The target was a YdhG-like domain-containing protein from Actinomycetes: MVAPESIDAYIAACADPEVAKRLQRIRETIAAEVPDPEEKIRYGMPAIMLGGRYALHFAAWKKHIGLYPVPTLPAVLEPEVAPFRREKDSVVFPHREPIPYELIGRIAAGVVAQRRAAGN

The starting design was a 94-residue minibinder: SEPKVRPSEEQRERMKERLKEVEGQGAFIFANPEEEYTVDELKDLARIIVNGFKVMGVDTEESKRELREFFGEALERAGDDPEEREEFLDKYFN

Computed backbone of the complex, before any changes:
């Protein structure tokens, strides 16, 4: 199977139409929080570039959609994100559960702000 | 510039076979033969893959050994510090 070369192609390769719709909405949600967003495939995954080398990546697996990397966020937001955290900086959304799109937007905004402050 | 590594064709094929166990689109992670990876990128990908295996319940002794071997070789070739490399591998693949 040939790796997709665009986010459009990645979503088109998704066999489950509900997962495809979730990927499209996550894509749009993240991009809305990023100034002048650049979209690409990196590491075989959809990536929304945050400036320089840094990006938010997301991917569909058999049972979940993952969002990577999500570093430690401000204390006001972190308790809401914590239930979705897995290994270190992975955030996971099971296919069998609702996707919290508003939270994803706040995660994206938080990561963007954090990377800008760090001199990304 | 930062040291980078390109996994060999054999390594990529073995990893692609292993990634089929988690099914879905995560199997594309090492599919591009032209991609090169820094130490930090390899560690990020290792964490992503470990999470995928745990969610699927296929983080077996065999799969952990294969993942450890792949990432150990890649991290070494990318120039990771030997102590940091062993600490990372022990944390995620033991």
């Amino acid at each position: 199977m040939v790796a997709p070369e665009s986010i459009d192609a990645y979503i088109a390769a998704c066999a489950d139409p509900e997962v495809a719709k979730r990927l499209q909405r996550i894509r749009e949600t993240i991009a809305a929080e990023v100034p002048d967003p650049e979209e690409k495939i990196r590491y075989g995954m959809p990536a929304i570039m945050l400036g320089g080398r840094y990006a938010l990546h997301f991917a569909a697996w058999k049972k979940h959609i993952g969002l990577y990397p999500v570093p430690t966020l401000p204390a006001v937001l972190e308790p809401e994100v914590a239930p979705f955290r897995r290994e270190k900086d992975s955030v996971v959304f099971p296919h069998r559960e609702p996707i919290p799109y508003e939270l994803i937007g706040r995660i994206a905004a938080g990561v963007v702000a954090q990377r800008r402050a760090a001199g990304n | 510039s930062e040291p980078k590594v390109r996994p060999s064709e054999e390594q990529r094929e073995r990893m692609k076979e292993r990634l089929k166990e988690v099914e879905g689109q995560g199997a594309f992670i090492f599919a591009n033969p032209e991609e090169e990876y820094t130490v930090d990128e390899l560690k990020d990908l290792a964490r992503i893959i470990v999470n995928g295996f745990k969610v699927m319940g296929v983080d077996t002794e065999e799969s952990k050994r294969e993942l450890r071997e792949f990432f150990g070789e890649a991290l070494e070739r990318a120039g990771d510090d030997p102590e940091e490399r062993e600490e990372f591998l022990d944390k995620y693949f033991n």

The site included the target's aromatic Y43, W61 and Y68, its N-terminal segment, and a charged loop from R86 to D89. The binder met it mainly through helix 2, the preceding loop and helix 3. All complexes were modeled, so contacts and binding outcomes alike are predictions rather than measurements. Each trial was built on, and compared with, the best design so far, called the template.

## Trial 1: position 51

N to P at position 51 replaced a helix 3 residue that lay against the target's R86. The variant ranked worse and could not be placed reliably on the target. Proline lacks a backbone amide hydrogen and probably disturbed the helix.

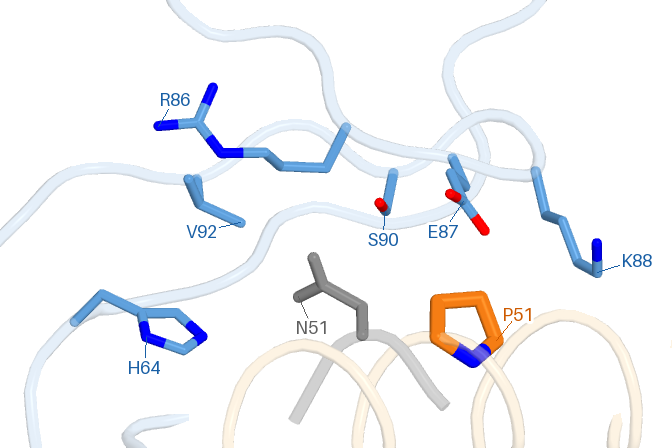
N to P at position 51 near target R86 and E87, with the old side chain gray, the new one orange and target residues blue. The close-ups each come from a single predicted structure, whose polar contacts are dashed; the description keeps to bonds found in a majority of the models.

## Trial 2: position 45

L to F at position 45 enlarged a helix 3 side chain resting on target Y43. Computed binding went down. The ring reached both Y43 and M45 of the target, while binder V50 lost contact with target E87, suggesting that the extra bulk shifted the helix.

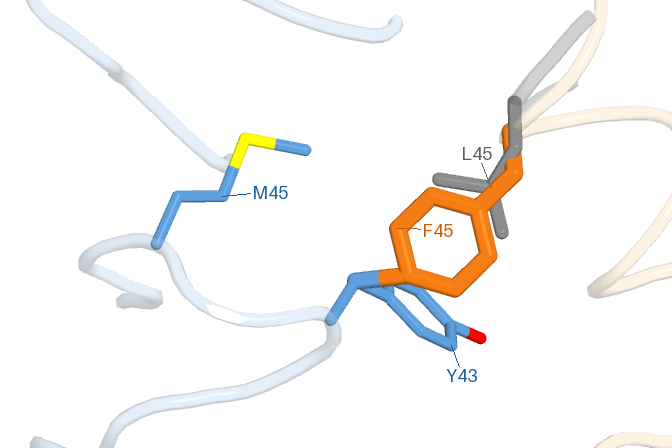
L to F at position 45, beside target Y43 and M45.

## Trial 3: positions 48 and 54

Helix 3 received I to L at position 48 and K to Y at position 54. I48 had touched target W61 and Y68, and K54 had formed a salt bridge with target E87. The pair came out behind in the prediction, with no dependable binding geometry. Either substitution could have been responsible.

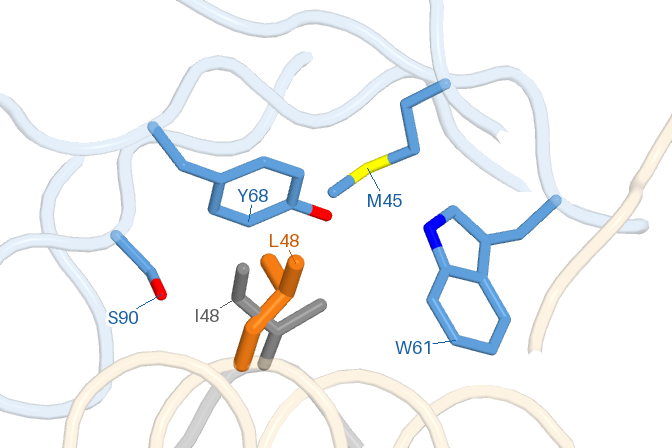
I to L at position 48, overlaid on the template's pose near target W61 and Y68.

## Trial 4: position 48

I to T at position 48 changed only the residue facing target W61 and Y68. It was computed to be unfavorable, and the binder's placement became uncertain. Threonine is branched like isoleucine but was probably too small and polar for this aromatic surface.

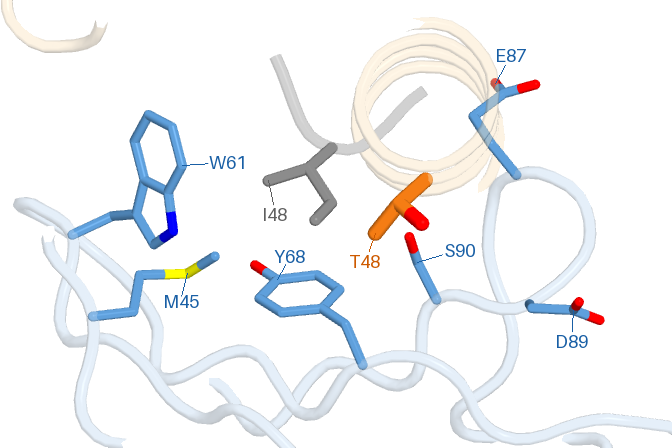
I to T at position 48, superimposed on the template's pose beside target M45, W61 and Y68.

## Trial 5: position 22

V to Q at position 22 altered a helix 1 contact with target W61. The variant ranked better and became the template. Q22 kept that contact and added a backbone-to-backbone hydrogen bond with target K62. Replacing a beta-branched residue may have let the main chain settle closer.

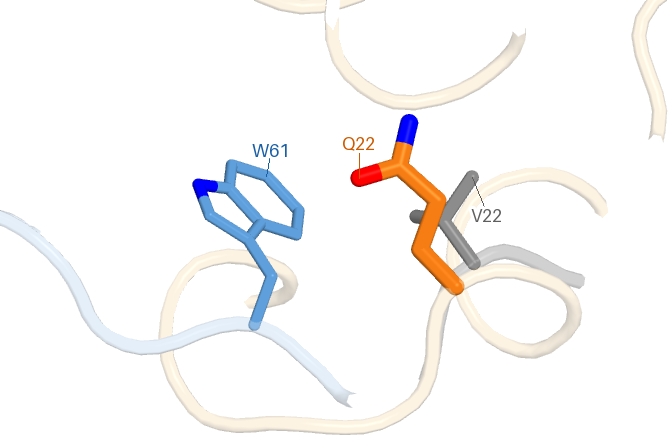
V to Q at position 22, next to target W61.

## Trial 6: position 48

I to H at position 48 introduced a polar ring where isoleucine had met target W61 and Y68. The design ranked far worse, and no trustworthy complex emerged. Like the threonine result, this suggested a need for a well-fitting nonpolar side chain.

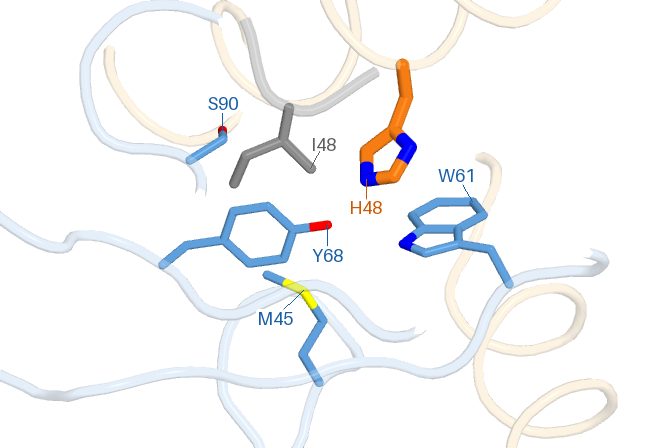
I to H at position 48, overlaid on the template's pose near target W61 and Y68.

## Trial 7: position 45

L to R at position 45 replaced the leucine lying on target Y43. It was predicted to be strongly deleterious, leaving the binding mode unresolved. Burying a charge is costly, and since phenylalanine also fell behind, the position seemed to prefer a medium-sized hydrophobic residue.

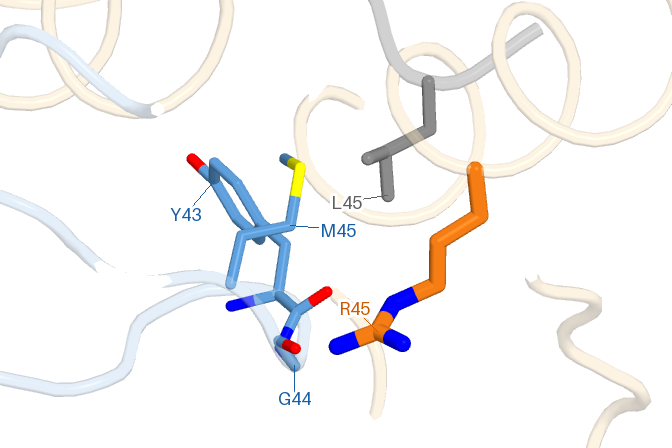
L to R at position 45, set on the template's pose beside target Y43, G44 and M45.

## Trial 8: position 26

G to L at position 26 added a side chain in helix 2, where the backbone was hydrogen-bonded to that of target A60. Computed binding went down sharply, and the model gave no reliable placement. So close a backbone approach probably left no room for leucine.

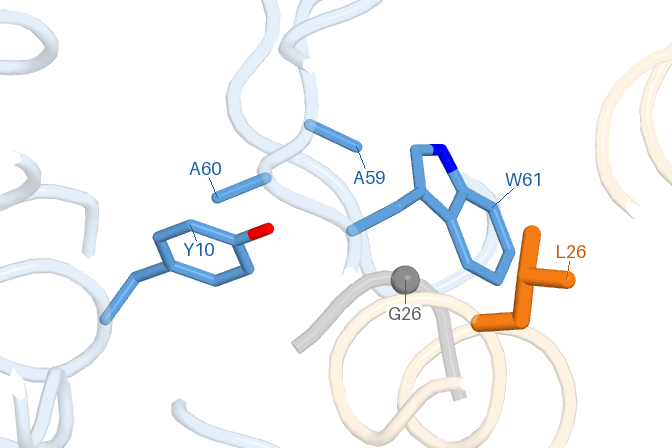
G to L at position 26, overlaid on the template's pose near target Y10, A60 and W61.

## Trial 9: position 54

K to L at position 54 removed the salt bridge with target E87. The substitution was predicted to be neutral and was not kept. Leucine still leaned on E87 while contacts shifted elsewhere, so the charge pair appeared dispensable.

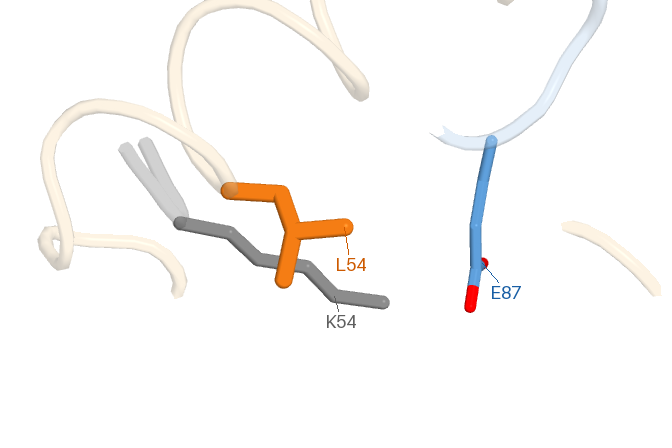
K to L at position 54, beside target E87.

## Trial 10: position 28

F to S at position 28 removed a helix 2 ring nestled among target M1, V2, A3, P4, Y10 and G44. The variant came out behind in the prediction. Serine formed a hydrogen bond to the G44 backbone, which apparently could not make up for the broad nonpolar contact.

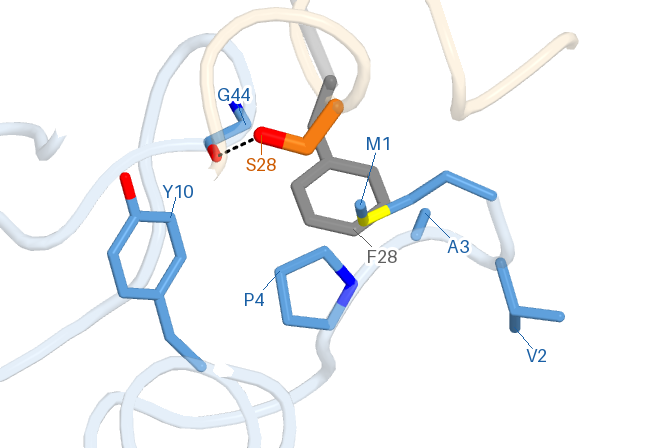
F to S at position 28, among target M1 to P4, Y10 and G44.

## Trial 11: position 52

G to R at position 52 replaced a helix 3 glycine that only grazed target H64. This was computed to be unfavorable. Arginine reached target W61, but binder Q22 lost its contact there and binder E41 lost its hydrogen bond to target Y43. The long, charged side chain may have displaced its neighbors.

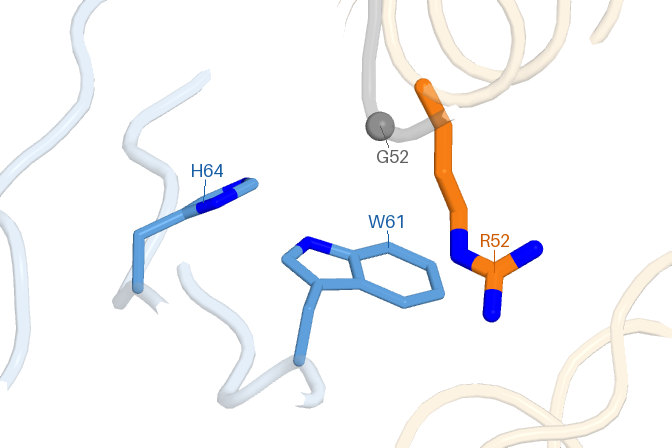
G to R at position 52, near target W61 and H64.

## Trial 12: position 16

K to I at position 16 changed a helix 1 residue with no consistent target contact. Computed binding went up, and the substitution was carried forward. Isoleucine made no consistent contact either, although binder R47 gained a salt bridge with target D89. The local contacts did not explain the gain.

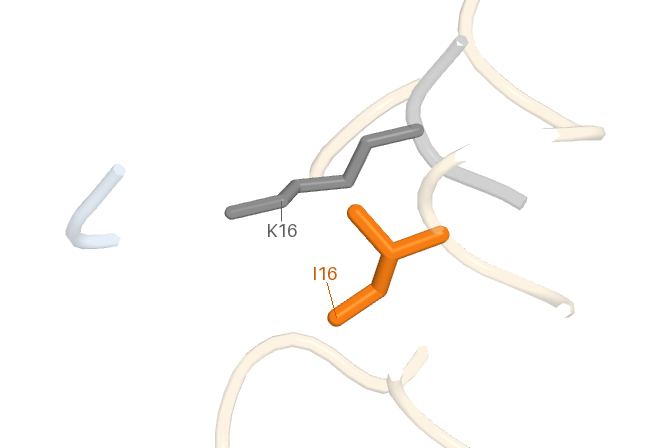
K to I at position 16, with no target residue near enough to draw.

## Trial 13: positions 44 and 51

D to F at position 44 and N to V at position 51 were made together in helix 3. D44 had touched target P69 and sat near the like-charged D89, while N51 had rested on target R86. The pair was predicted to be beneficial and entered the template.

F44 contacted target Y43, H57, Y68 and P69, and V51 contacted target R86, E87 and S90. Aromatic packing, relief of charge repulsion and a closer fit to the loop could all have contributed, but neither substitution was tested alone.

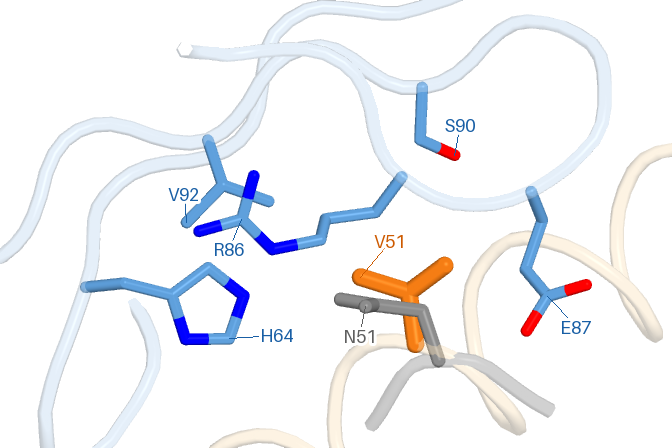
N to V at position 51, beside target R86, E87 and S90.

## Trial 14: position 41

E to V at position 41 replaced a helix 3 glutamate that lay against target Y43 and hydrogen-bonded to it. The ranking was essentially unchanged, and the template stayed. Valine kept the packing without the hydrogen bond, suggesting that the bond added little.

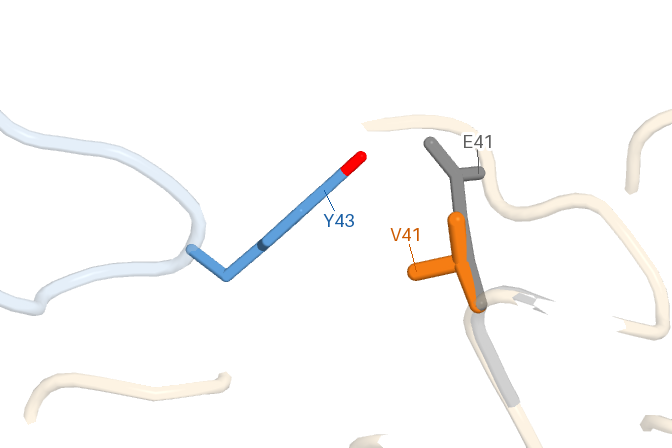
E to V at position 41, next to target Y43.

## Trial 15: position 52

G to A at position 52 added a methyl group where glycine now brushed target W61 and H64. The variant came out ahead in the prediction and became the template. A52 sat against W61. Alanine favors helices, and it probably filled a gap too small for arginine.

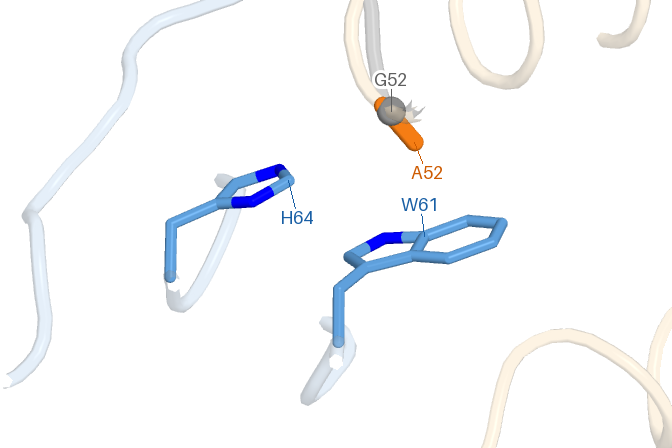
G to A at position 52, near target W61 and H64.

## Trial 16: position 16

I to T at position 16 replaced an isoleucine that by now contacted target M1. Computed binding held about level, and isoleucine was retained. Threonine scarcely reached M1, so the earlier gain here may have owed more to losing lysine than to hydrophobic contact.

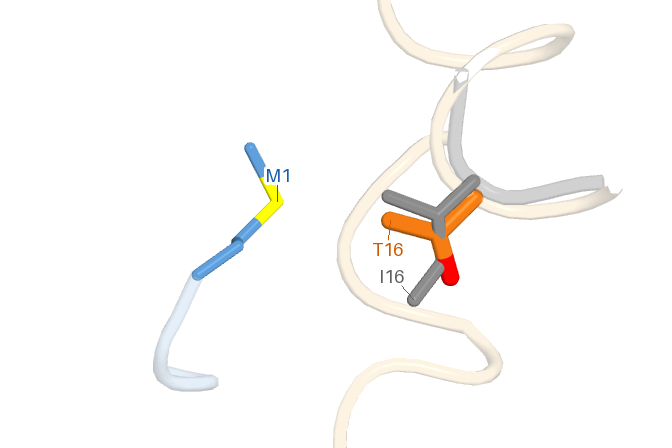
I to T at position 16, beside target M1.

## Trial 17: positions 35 and 41

E to D at position 35 and E to D at position 41 shortened two acidic side chains. E35, in a loop, had skimmed target Y43, while E41 had both touched and hydrogen-bonded to it. The pair was predicted to be neutral and was not adopted. D35 had no lasting contact, but D41 preserved both interactions, which probably explains why little changed.

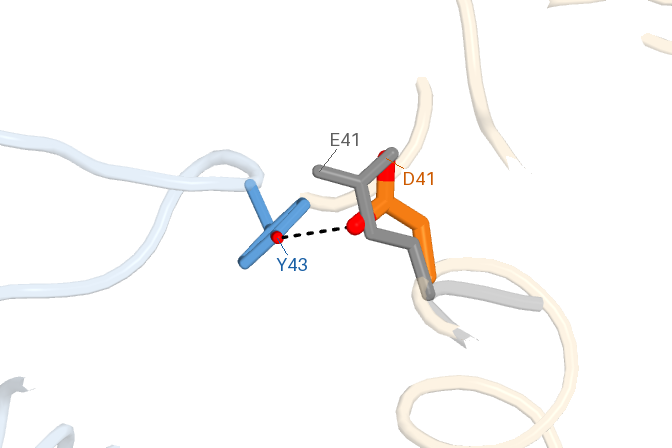
E to D at position 41, next to target Y43.

## The final design and the target's preferences

The best design came from trial 15 and carried Q22, I16, F44, V51 and A52: SEPKVRPSEEQRERMIERLKEQEGQGAFIFANPEEEYTVDELKFLARIIVVAFKVMGVDTEESKRELREFFGEALERAGDDPEEREEFLDKYFN

It ranked far better than the start, and its interface was predicted with confidence.

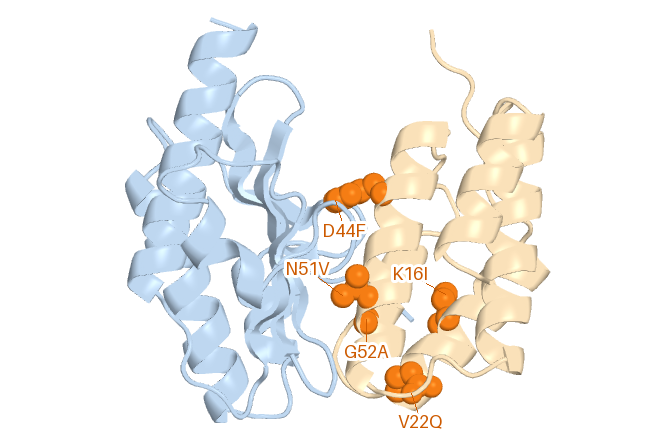
The final complex, with the target pale blue, the binder pale orange and side chains that differ from the start as orange spheres.

The predictions favored a largely nonpolar face on binder helix 3, with each side chain sized to its place: leucine at 45 against target Y43, isoleucine at 48 against target M45 and Y68, and alanine at 52 against target W61. Phenylalanine at 44 and valine at 51 were favored as a pair. In helix 2, they favored glycine at 26 and an aromatic ring at 28 to meet the target's N-terminal segment. In helix 1, glutamine was preferred to valine at 22, and an uncharged residue to lysine at 16.

Binder positions 35, 41 and 54 tolerated some change, including loss of a hydrogen bond or salt bridge. The predictions argued against proline at 51, large side chains at 26 and 52, phenylalanine at 45, and polar or charged replacements at 28, 45 and 48.